Reading a nanobody interface with a ferritin/DPS domain protein

The starting design is a nanobody (VHH) modelled with its loops against the helices of a ferritin/DPS domain-containing protein from Gilsonvirus. Every structure and outcome here is computed, and none has been confirmed by experiment. Residues are numbered sequentially along each chain, with no antibody scheme.

Starting design: EVQLVESGGGLVQPGGSLRLSCAASGFRIFYYPAIGWVRRAPGKGEELVAYIVIADGTTDYADSVKGRFTISADISKNTAYLQMNSLRVEDTAVYYCAKVVARRRGTVRHWGQGTLVTVSS

Target: MNANLEEILGGLITASLQTKDFHWNLRGREFLYLHPMLDELYADLNGYADTLAERARAIGQHVTGSVEYSYTSEPIRFDEAVDELSSHLNTNSVHIKNALSQYENDLATQDVLIEIQRGLDKWTWMFNESLS

Co-folded model of the target and the binder:
């Protein structure tokens, strides 16, 4: 199934909420370095969401950032948090990848999507390396 | 509140069929990496039975159930399904719907209470 721009936006927002949930509930010996990294990821995801939403509006599409998300608010350890977030980031990257052909005749929108995809892939790579 | 609610278990004879359902609430499965089914038989550890990668529909199955079980998802209903055919006594277990990290295959987190499947004469 190919995601539209609103669905991609929802995925980015969902990932940002998951990131913040983990940021608040992280525990363990890696807290001091992962806790601030999660805020950095949160900021990047919201930046990607903003870029996407503004592009959608620039080409005349209405998008909403409303998503269904309930915070679990349960303690989480480094390995679990990184593993789950890297999986979410990769899922968002795959949704973007699957949508790219829809914009083969709108290179500006495609370029925006590719830029976001590269950002997601970089975070995914960094998280995967920390799990080695 | 994030919930995964399993249903569809029961008592069935060998060779029979059951269809399990997993209704998700508090999140959309559309945004999840993979949803799957884990079973725990008495005296045994957990076995990842099947999962479906939501973004592209890719499925994978444990060798013990290949050809007999089929996993699917209905995004509009926020629900995943496990069709279990040609059931055997060794399929007796509590079946849990679970979040699956397909990248690692076997990293699984349960969210539901499970549904009991008993296969006996």
């Amino acid at each position: 199934m190919n995601a539209n721009l609103e669905e991609i936006l929802g995925g980015l927002i969902t990932a940002s909420l998951q990131t913040k949930d983990f940021h608040w509930n992280l525990r363990g010996r890696e807290f001091l370095y992962l806790h601030p990294m999660l805020d950095e990821l949160y900021a990047d995801l919201n930046g990607y969401a903003d870029t996407l939403a503004e592009r959608a509006r620039a080409i005349g599409q209405h998008v909403t950032g409303s998503v269904e998300y309930s915070y679990t608010s349960e303690p989480i350890r480094f390995d679990e948090a990184v593993d789950e977030l890297s999986s979410h980031l990769n899922t968002n990257s795959v949704h973007i990848k699957n949508a790219l052909s829809q914009y083969e005749n709108d290179l500006a929108t495609q370029d925006v999507l590719i830029e976001i995809q590269r950002g997601l892939d970089k975070w995914t790579w960094m998280f995967n390396e920390s799990l080695s | 509140e994030v919930q995964l609610v399993e249903s569809g278990g029961g008592l069935v004879q060998p060779g029979g069929s059951l269809r399990l359902s997993c209704a998700a609430s508090g999140f959309r499965i559309f945004y999840y990496p993979a949803i799957g089914w884990v079973r725990r038989a008495p005296g045994k550890g957990e076995e990842l039975v099947a999962y479906i990668v939501i973004a592209d529909g890719t499925t994978d199955y444990a060798d013990s159930v290949k050809g007999r079980f089929t996993i699917s998802a209905d995004i509009s209903k926020n629900t995943a399904y496990l069709q279990m055919n040609s059931l055997r006594v060794e399929d007796t277990a509590v079946y849990y719907c679970a979040k699956v990290v397909a990248r690692r295959r076997g990293t699984v987190r349960h969210w539901g209470q499970g549904t009991l499947v008993t296969v006996s004469s």

In CDR1, F30 rests on target M1, E7 and H95, Y31 covers target G10, G11 and T14, and Y32 and P33 meet target H88. A55 in CDR2 touches target V94. CDR3 faces an acidic patch, where K99 and R109 form salt bridges with target E84, and R104 with target D83. Each step mutates the best binder so far, called the reference, and is compared with it.

Step 1. R104 in CDR3 pairs with target D83 and touches L131. How does R104N alter the interaction?

Prediction: It is essentially unaltered, and the reference stays. N104 makes no lasting contact, which suggests that this salt bridge contributes little.

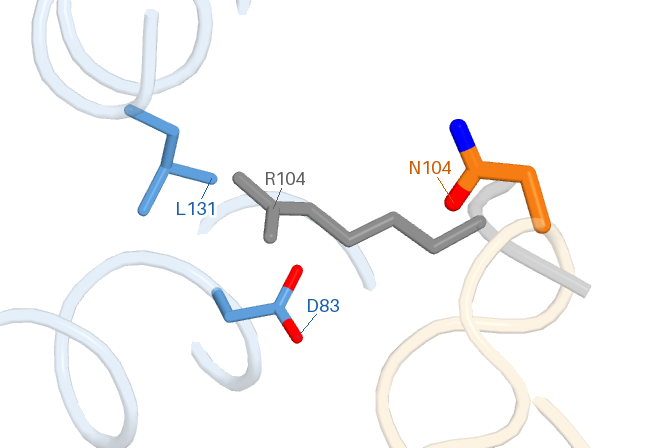
R104N beside target D83 and L131, with the old side chain gray, the new one orange and target residues blue. Here and below, any dashes link polar atoms that lie close in one sampled model; the discussion ignores those that don't recur across predictions.

Step 2. A102 in CDR3 has no steady partner. Does A102S leave the predicted affinity unchanged?

Prediction: No, affinity increases, and A102S joins the reference. The serine hydrogen-bonds to target D83, a likely source of the gain, since a small hydroxyl suits a nearby carboxylate. Elsewhere, binder Y32 reaches target T14, while binder E1 and G26 lose their hydrogen bonds to the target loop around S70.

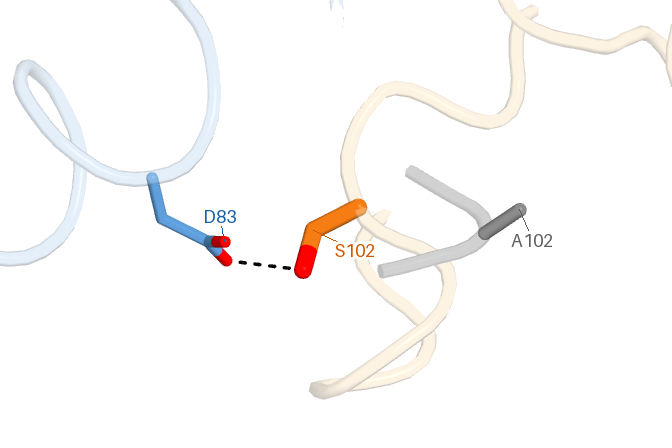
A102S beside target D83, with the old binder laid onto the new pose.

Step 3. In CDR3, S102 bonds to target D83 and R109 pairs with target E84. If we introduce S102G and R109W, does predicted binding go down?

Prediction: Yes, it drops sharply. G102 only grazes target D83 and E84, and W109 brushes target S73 and E74. Removing two polar links to the acidic patch probably explains the loss, though their shares cannot be separated.

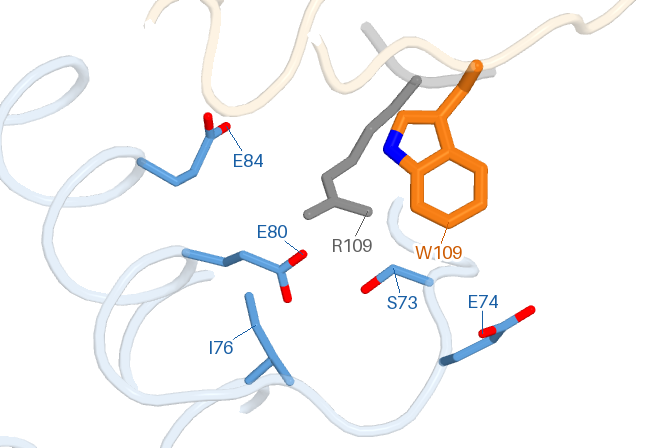
R109W with target S73, E74, I76, E80 and E84.

Step 4. R109K keeps the positive charge that pairs with target E84. How does it alter the interaction?

Prediction: The interaction is diminished. Yet K109 forms salt bridges with target E80 and E84, and binder Y32 trades packing on target T14 for a hydrogen bond to E84. These contacts do not explain the decline; perhaps arginine's broad, flat charged group fits better.

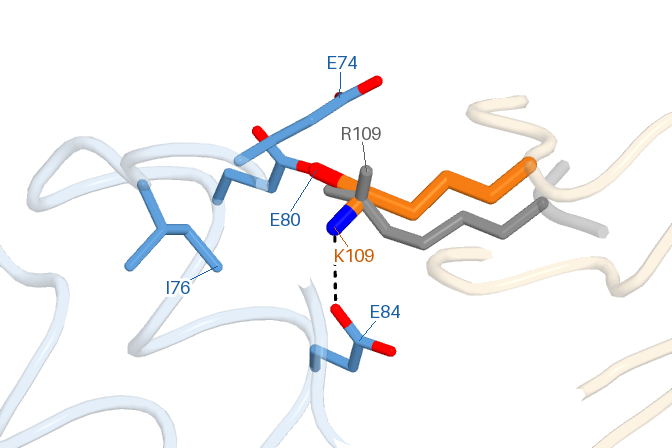
R109K with target E74, I76, E80 and E84.

Step 5. R109H replaces the same partner of target E84 with a ring. Is the modelled affinity intact?

Prediction: No, affinity drops. H109 merely skims target T72, and binder Y31 and Y32 lose contact with target T14. Histidine, shorter and mostly uncharged, is probably a poor match for the glutamate.

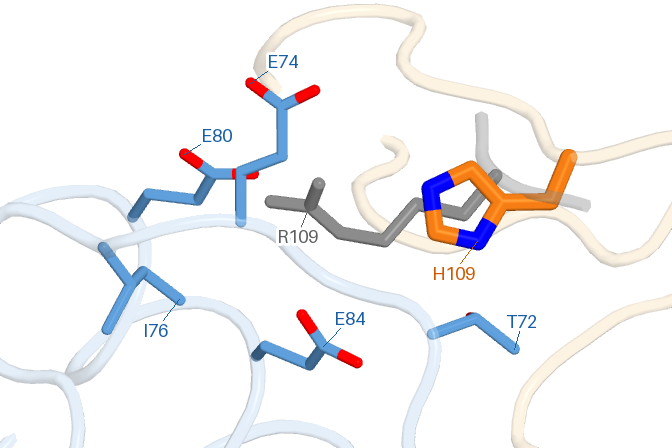
R109H with target T72, E74, I76, E80 and E84.

Step 6. A55 in CDR2 touches target V94 and H95 and has a backbone hydrogen bond to N98, while binder R109 pairs with target E84. If we combine A55V with R109H, does predicted binding fall?

Prediction: Yes, it falls. V55 lies against target T91, V94 and H95 without the N98 bond, and H109 finds no steady partner. R109H alone also loses ground, so valine shows no sign of rescuing it.

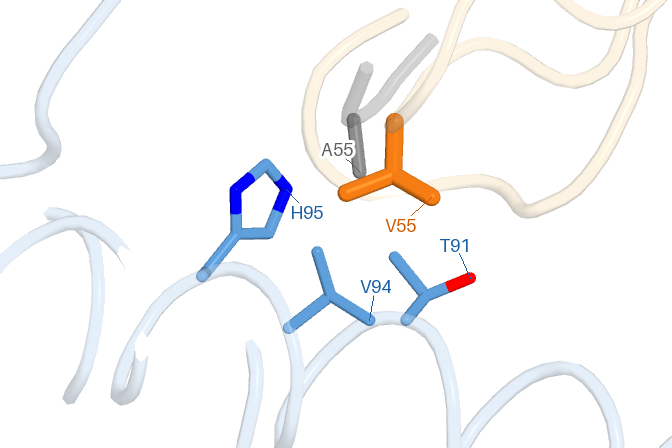
A55V with target T91, V94 and H95.

Step 7. F30 in CDR1 touches target M1, A3, E7 and H95, with a backbone hydrogen bond to H95. What does F30Y do to the interaction?

Prediction: It leaves it much the same, so F30 stays. Tyrosine gives up target M1 and A3 but keeps the E7 and H95 contacts, suggesting that either aromatic ring serves.

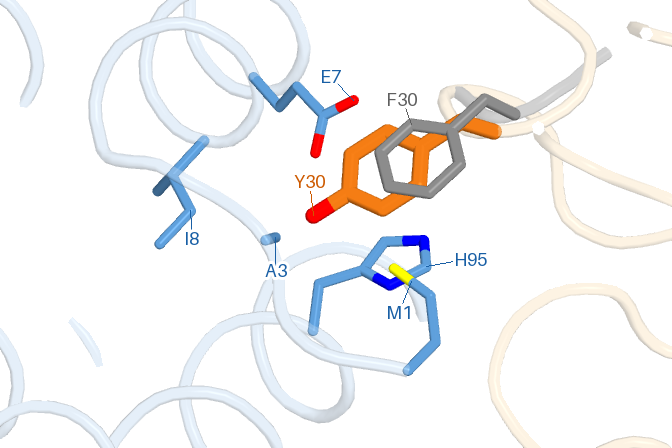
F30Y with target M1, A3, E7, I8 and H95.

Step 8. P33 in CDR1 rests on target S87 and H88, while R103 in CDR3 has no steady contact in the reference. Do P33Y and R103K leave the predicted affinity unchanged?

Prediction: No, affinity rises, and both mutations are carried forward. Y33 lightly touches target S87 and T91, and K103 makes a backbone hydrogen bond to S87. Binder S102 now nestles against target D83 and E84, and binder R104 gains a backbone bond to D83. CDR3 may be better seated, but neither mutation can take the credit alone.

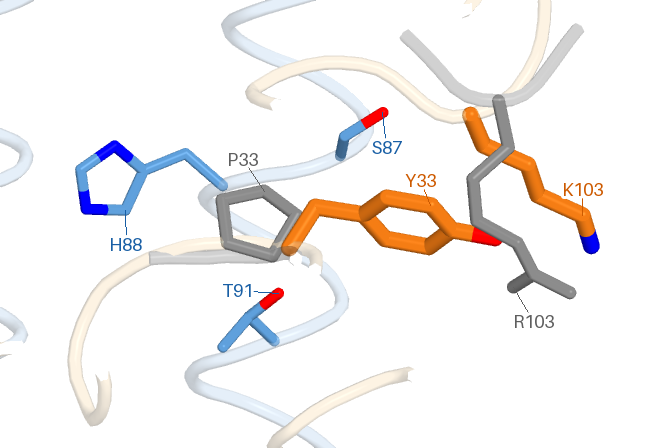
P33Y and R103K with target S87, H88 and T91.

Step 9. Y31 in CDR1 covers target G10, G11 and T14 and has a backbone bond to H88; T107 in CDR3 has no regular partner. If we introduce Y31F and T107S, does expected binding go down?

Prediction: Yes, by a large margin. F31 keeps the packing but loses the H88 bond, S107 grazes target D83, and binder R104 and R105 lose their backbone bonds to D83. Either small change might shift how the loops sit, and this step cannot tell us which.

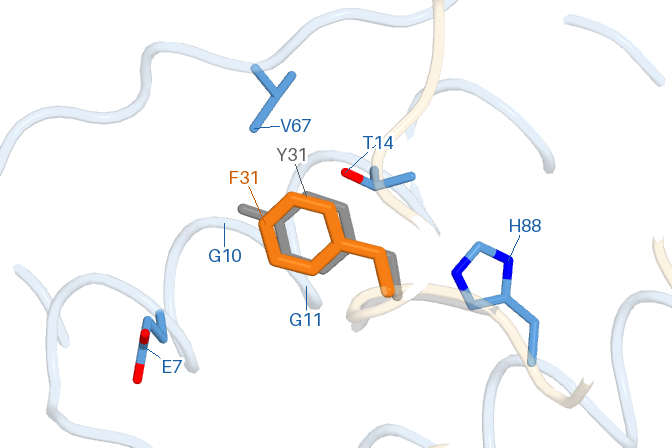
Y31F with target E7, G10, G11, T14, V67 and H88.

Step 10. Binder R109 now forms salt bridges with target E80 and E84. How does R109N alter the interaction?

Prediction: The interaction is greatly diminished. N109 hydrogen-bonds to target E84, but the salt bridges disappear, as do the backbone bonds from binder R104 and R105 to target D83. A short, neutral amide apparently cannot replace arginine's reach, shape and charge.

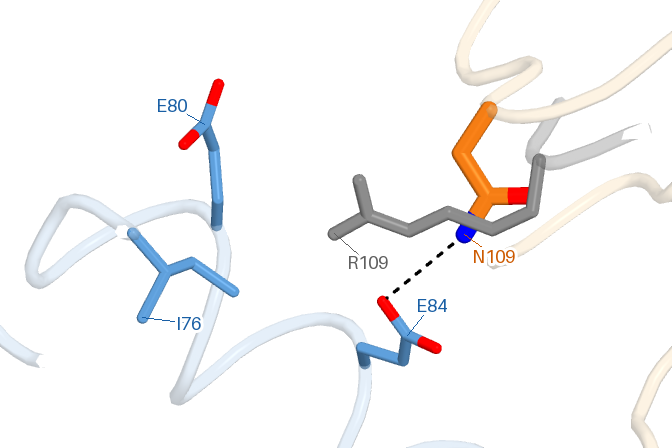
R109N with target I76, E80 and E84.

Step 11. K103 in CDR3 has a backbone hydrogen bond to target S87. Does K103P leave the computed affinity intact?

Prediction: No, affinity drops steeply. P103 has no stable contact, and binder S102 loses its packing against target D83 and E84, although binder R105 gains a salt bridge to D83. Proline lacks a backbone NH and restricts the chain, so it may distort this stretch.

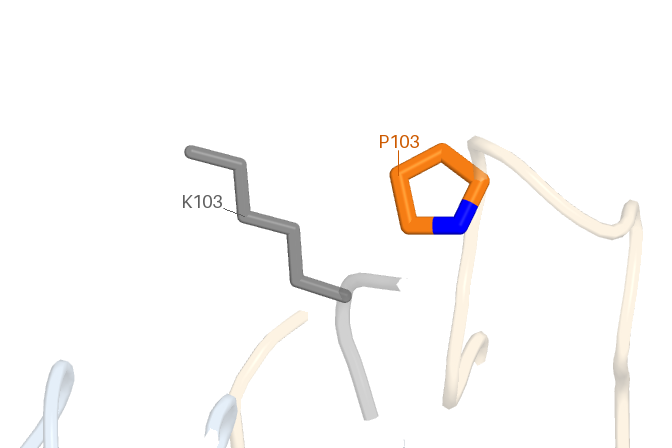
K103P, with the old binder laid onto the new pose and no target residue near enough to draw.

Step 12. I54 in CDR2 makes no steady contact, and V101 in CDR3 leans on target E84. If we introduce I54Y and V101Y, does predicted binding fall?

Prediction: Yes, it falls a long way. Y54 reaches target M1 and H95, and Y101 touches target D83 and E84, hydrogen-bonding to the latter. However, binder Y31 and Y32 lose contacts with target H88, and binder S102 loses its bond to target D83. The added bulk may create contacts at the expense of more useful ones.

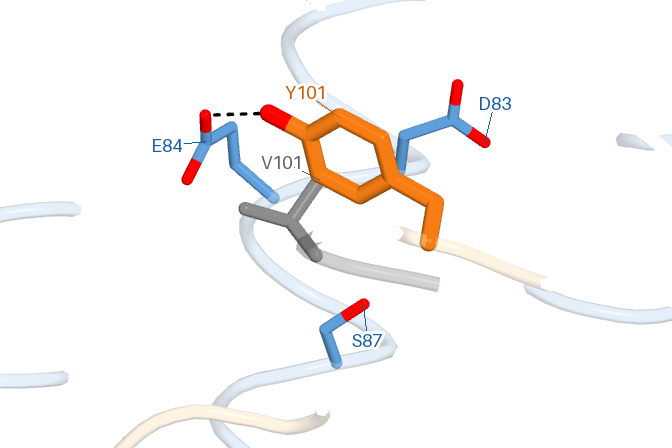
V101Y with target D83, E84 and S87, the old binder laid onto the new pose.

Step 13. Binder Y31 lies over target G10, G11 and T14, with its backbone bond to H88. How does Y31K change the interaction?

Prediction: It is much weaker. The lysine cannot be placed reliably, so its contacts are unknown. Glycines leave a flat patch on a helix, which plausibly suits a ring better than a flexible, charged chain.

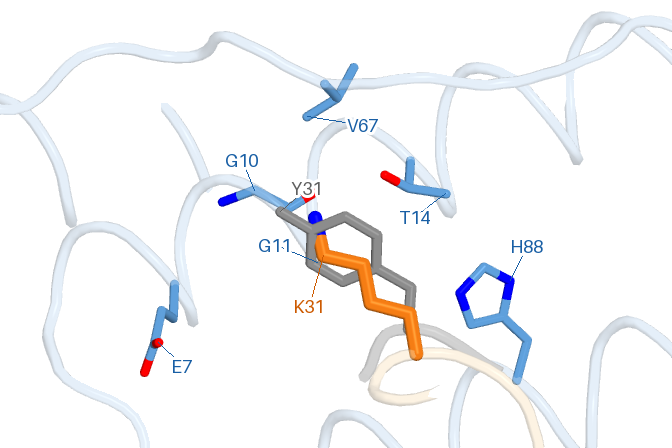
Y31K with target E7, G10, G11, T14, V67 and H88.

Step 14. S102 in CDR3 hydrogen-bonds to target D83 and sits against D83 and E84. Does S102H preserve the predicted affinity?

Prediction: No, affinity declines. H102 exchanges those contacts for a backbone bond to target S87. Binder F27 gains packing on target T14, Y69 and H88, but binder Y31 and Y32 let go of H88. Histidine is probably too large for the space serine occupies.

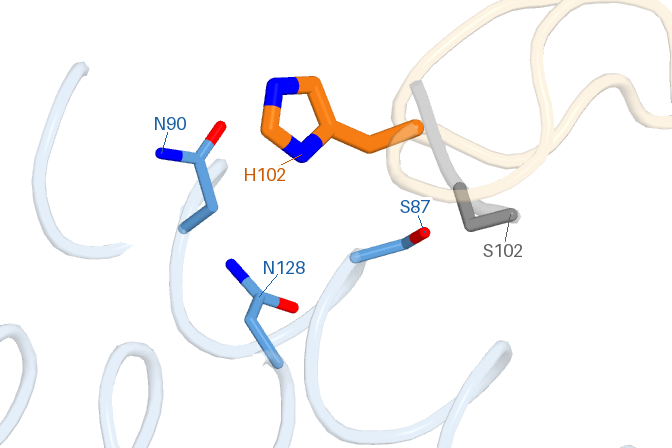
S102H with target S87, N90 and N128, the old binder laid onto the new pose.

Step 15. K99 in CDR3, initially paired with target E84, has no steady contact in the reference. If we introduce K99H, does modelled binding go down?

Prediction: No, it goes up, and K99H enters the reference. H99 has no steady contact either, and the only addition is binder R104 packing against target D83. The contacts hardly explain the gain, which may come indirectly through loop shape.

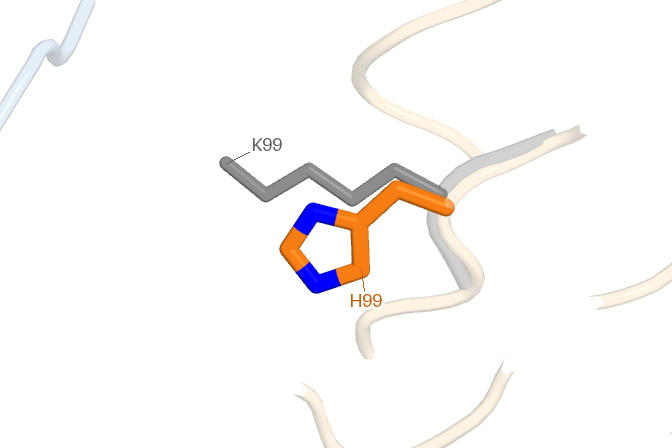
K99H, with no target residue close enough to draw.

Step 16. Y32 in CDR1 now only brushes target T91. How does Y32F affect the interaction?

Prediction: It is about the same, and Y32 stays. Phenylalanine touches target T91 just as lightly, so the hydroxyl seems to matter little.

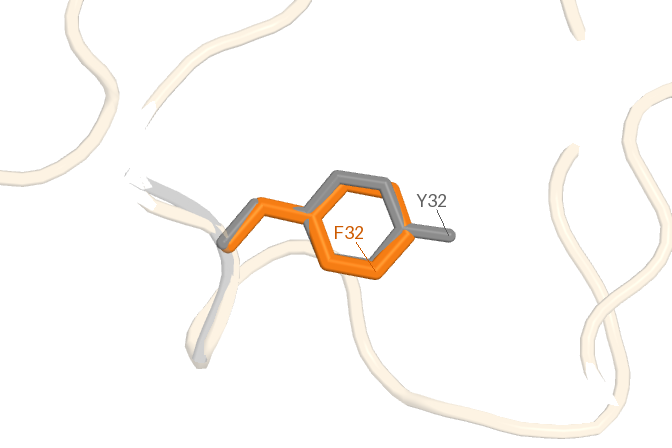
Y32F, with no target residue within drawing range.

Step 17. Binder K103 meets target S87 through a backbone hydrogen bond. Does K103Y leave the expected affinity intact?

Prediction: Yes, affinity holds roughly steady, and the reference keeps K103. Y103 makes the same bond. Together with the proline result, this suggests that the backbone matters more here than the side chain.

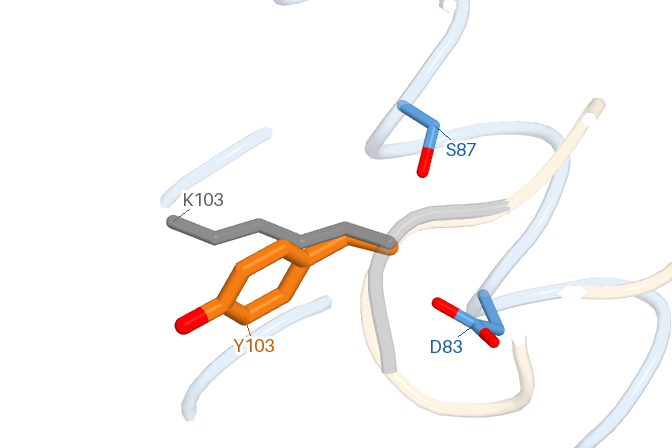
K103Y with target D83 and S87.

Step 18. A55 in CDR2 sits against target T91, V94 and H95, with a backbone bond to N98. If we introduce A55Q, does predicted binding go down?

Prediction: Yes, it drops heavily. Q55 hydrogen-bonds to target T91 and still touches V94, but loses H95 and N98. Binder Y33 also leaves target S87, and binder R104 leaves target D83. The longer, polar side chain probably crowds a close-fitting spot.

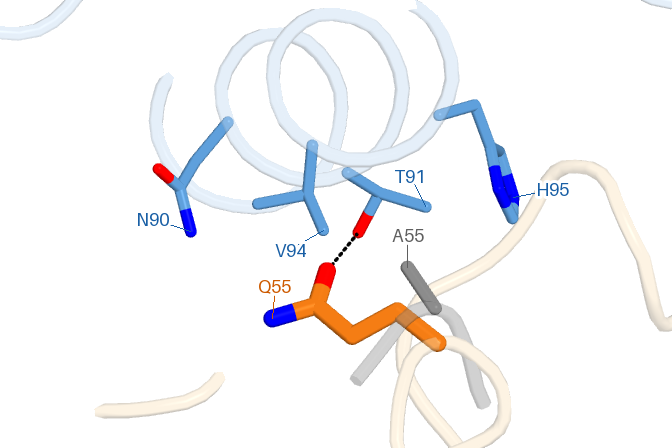
A55Q with target N90, T91, V94 and H95.

The best design is the reference from step 15, carrying P33Y, K99H, A102S and R103K. It is predicted to bind far better than the start, and its interface is modelled with confidence.

Final design: EVQLVESGGGLVQPGGSLRLSCAASGFRIFYYYAIGWVRRAPGKGEELVAYIVIADGTTDYADSVKGRFTISADISKNTAYLQMNSLRVEDTAVYYCAHVVSKRRGTVRHWGQGTLVTVSS

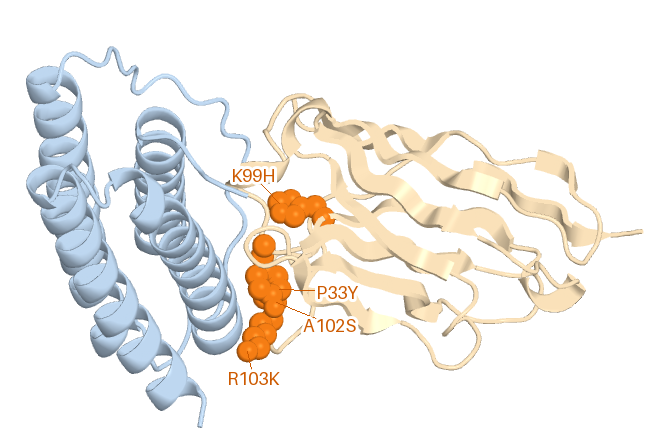
The final complex, with the target pale blue, the binder pale orange and side chains that differ from the start as orange spheres.

What does this target want from a binder? At its acidic patch of E80, D83 and E84, the predictions favor arginine at binder position 109, where even lysine falls short, and a small hydrogen-bonding serine at 102. They also favor backbone bonds from binder residues 103 to 105 to target S87 and D83. Positive charge is not favored everywhere: 103 accepts tyrosine, 104 accepts asparagine in the starting design, and histidine outperforms lysine at 99.

In CDR1, the predictions favor aromatic rings: phenylalanine or tyrosine at 30 against target E7 and H95, and tyrosine at 31 over target G10 and G11. Binder position 32 takes either ring, while Y33 is supported only together with K103. In CDR2, they favor a small alanine at 55 against target T91, V94 and H95.

The binder changes they disfavor are any tested replacement of R109, proline at 103, histidine at 102, lysine at 31 and glutamine at 55, along with the pairs I54Y with V101Y and Y31F with T107S.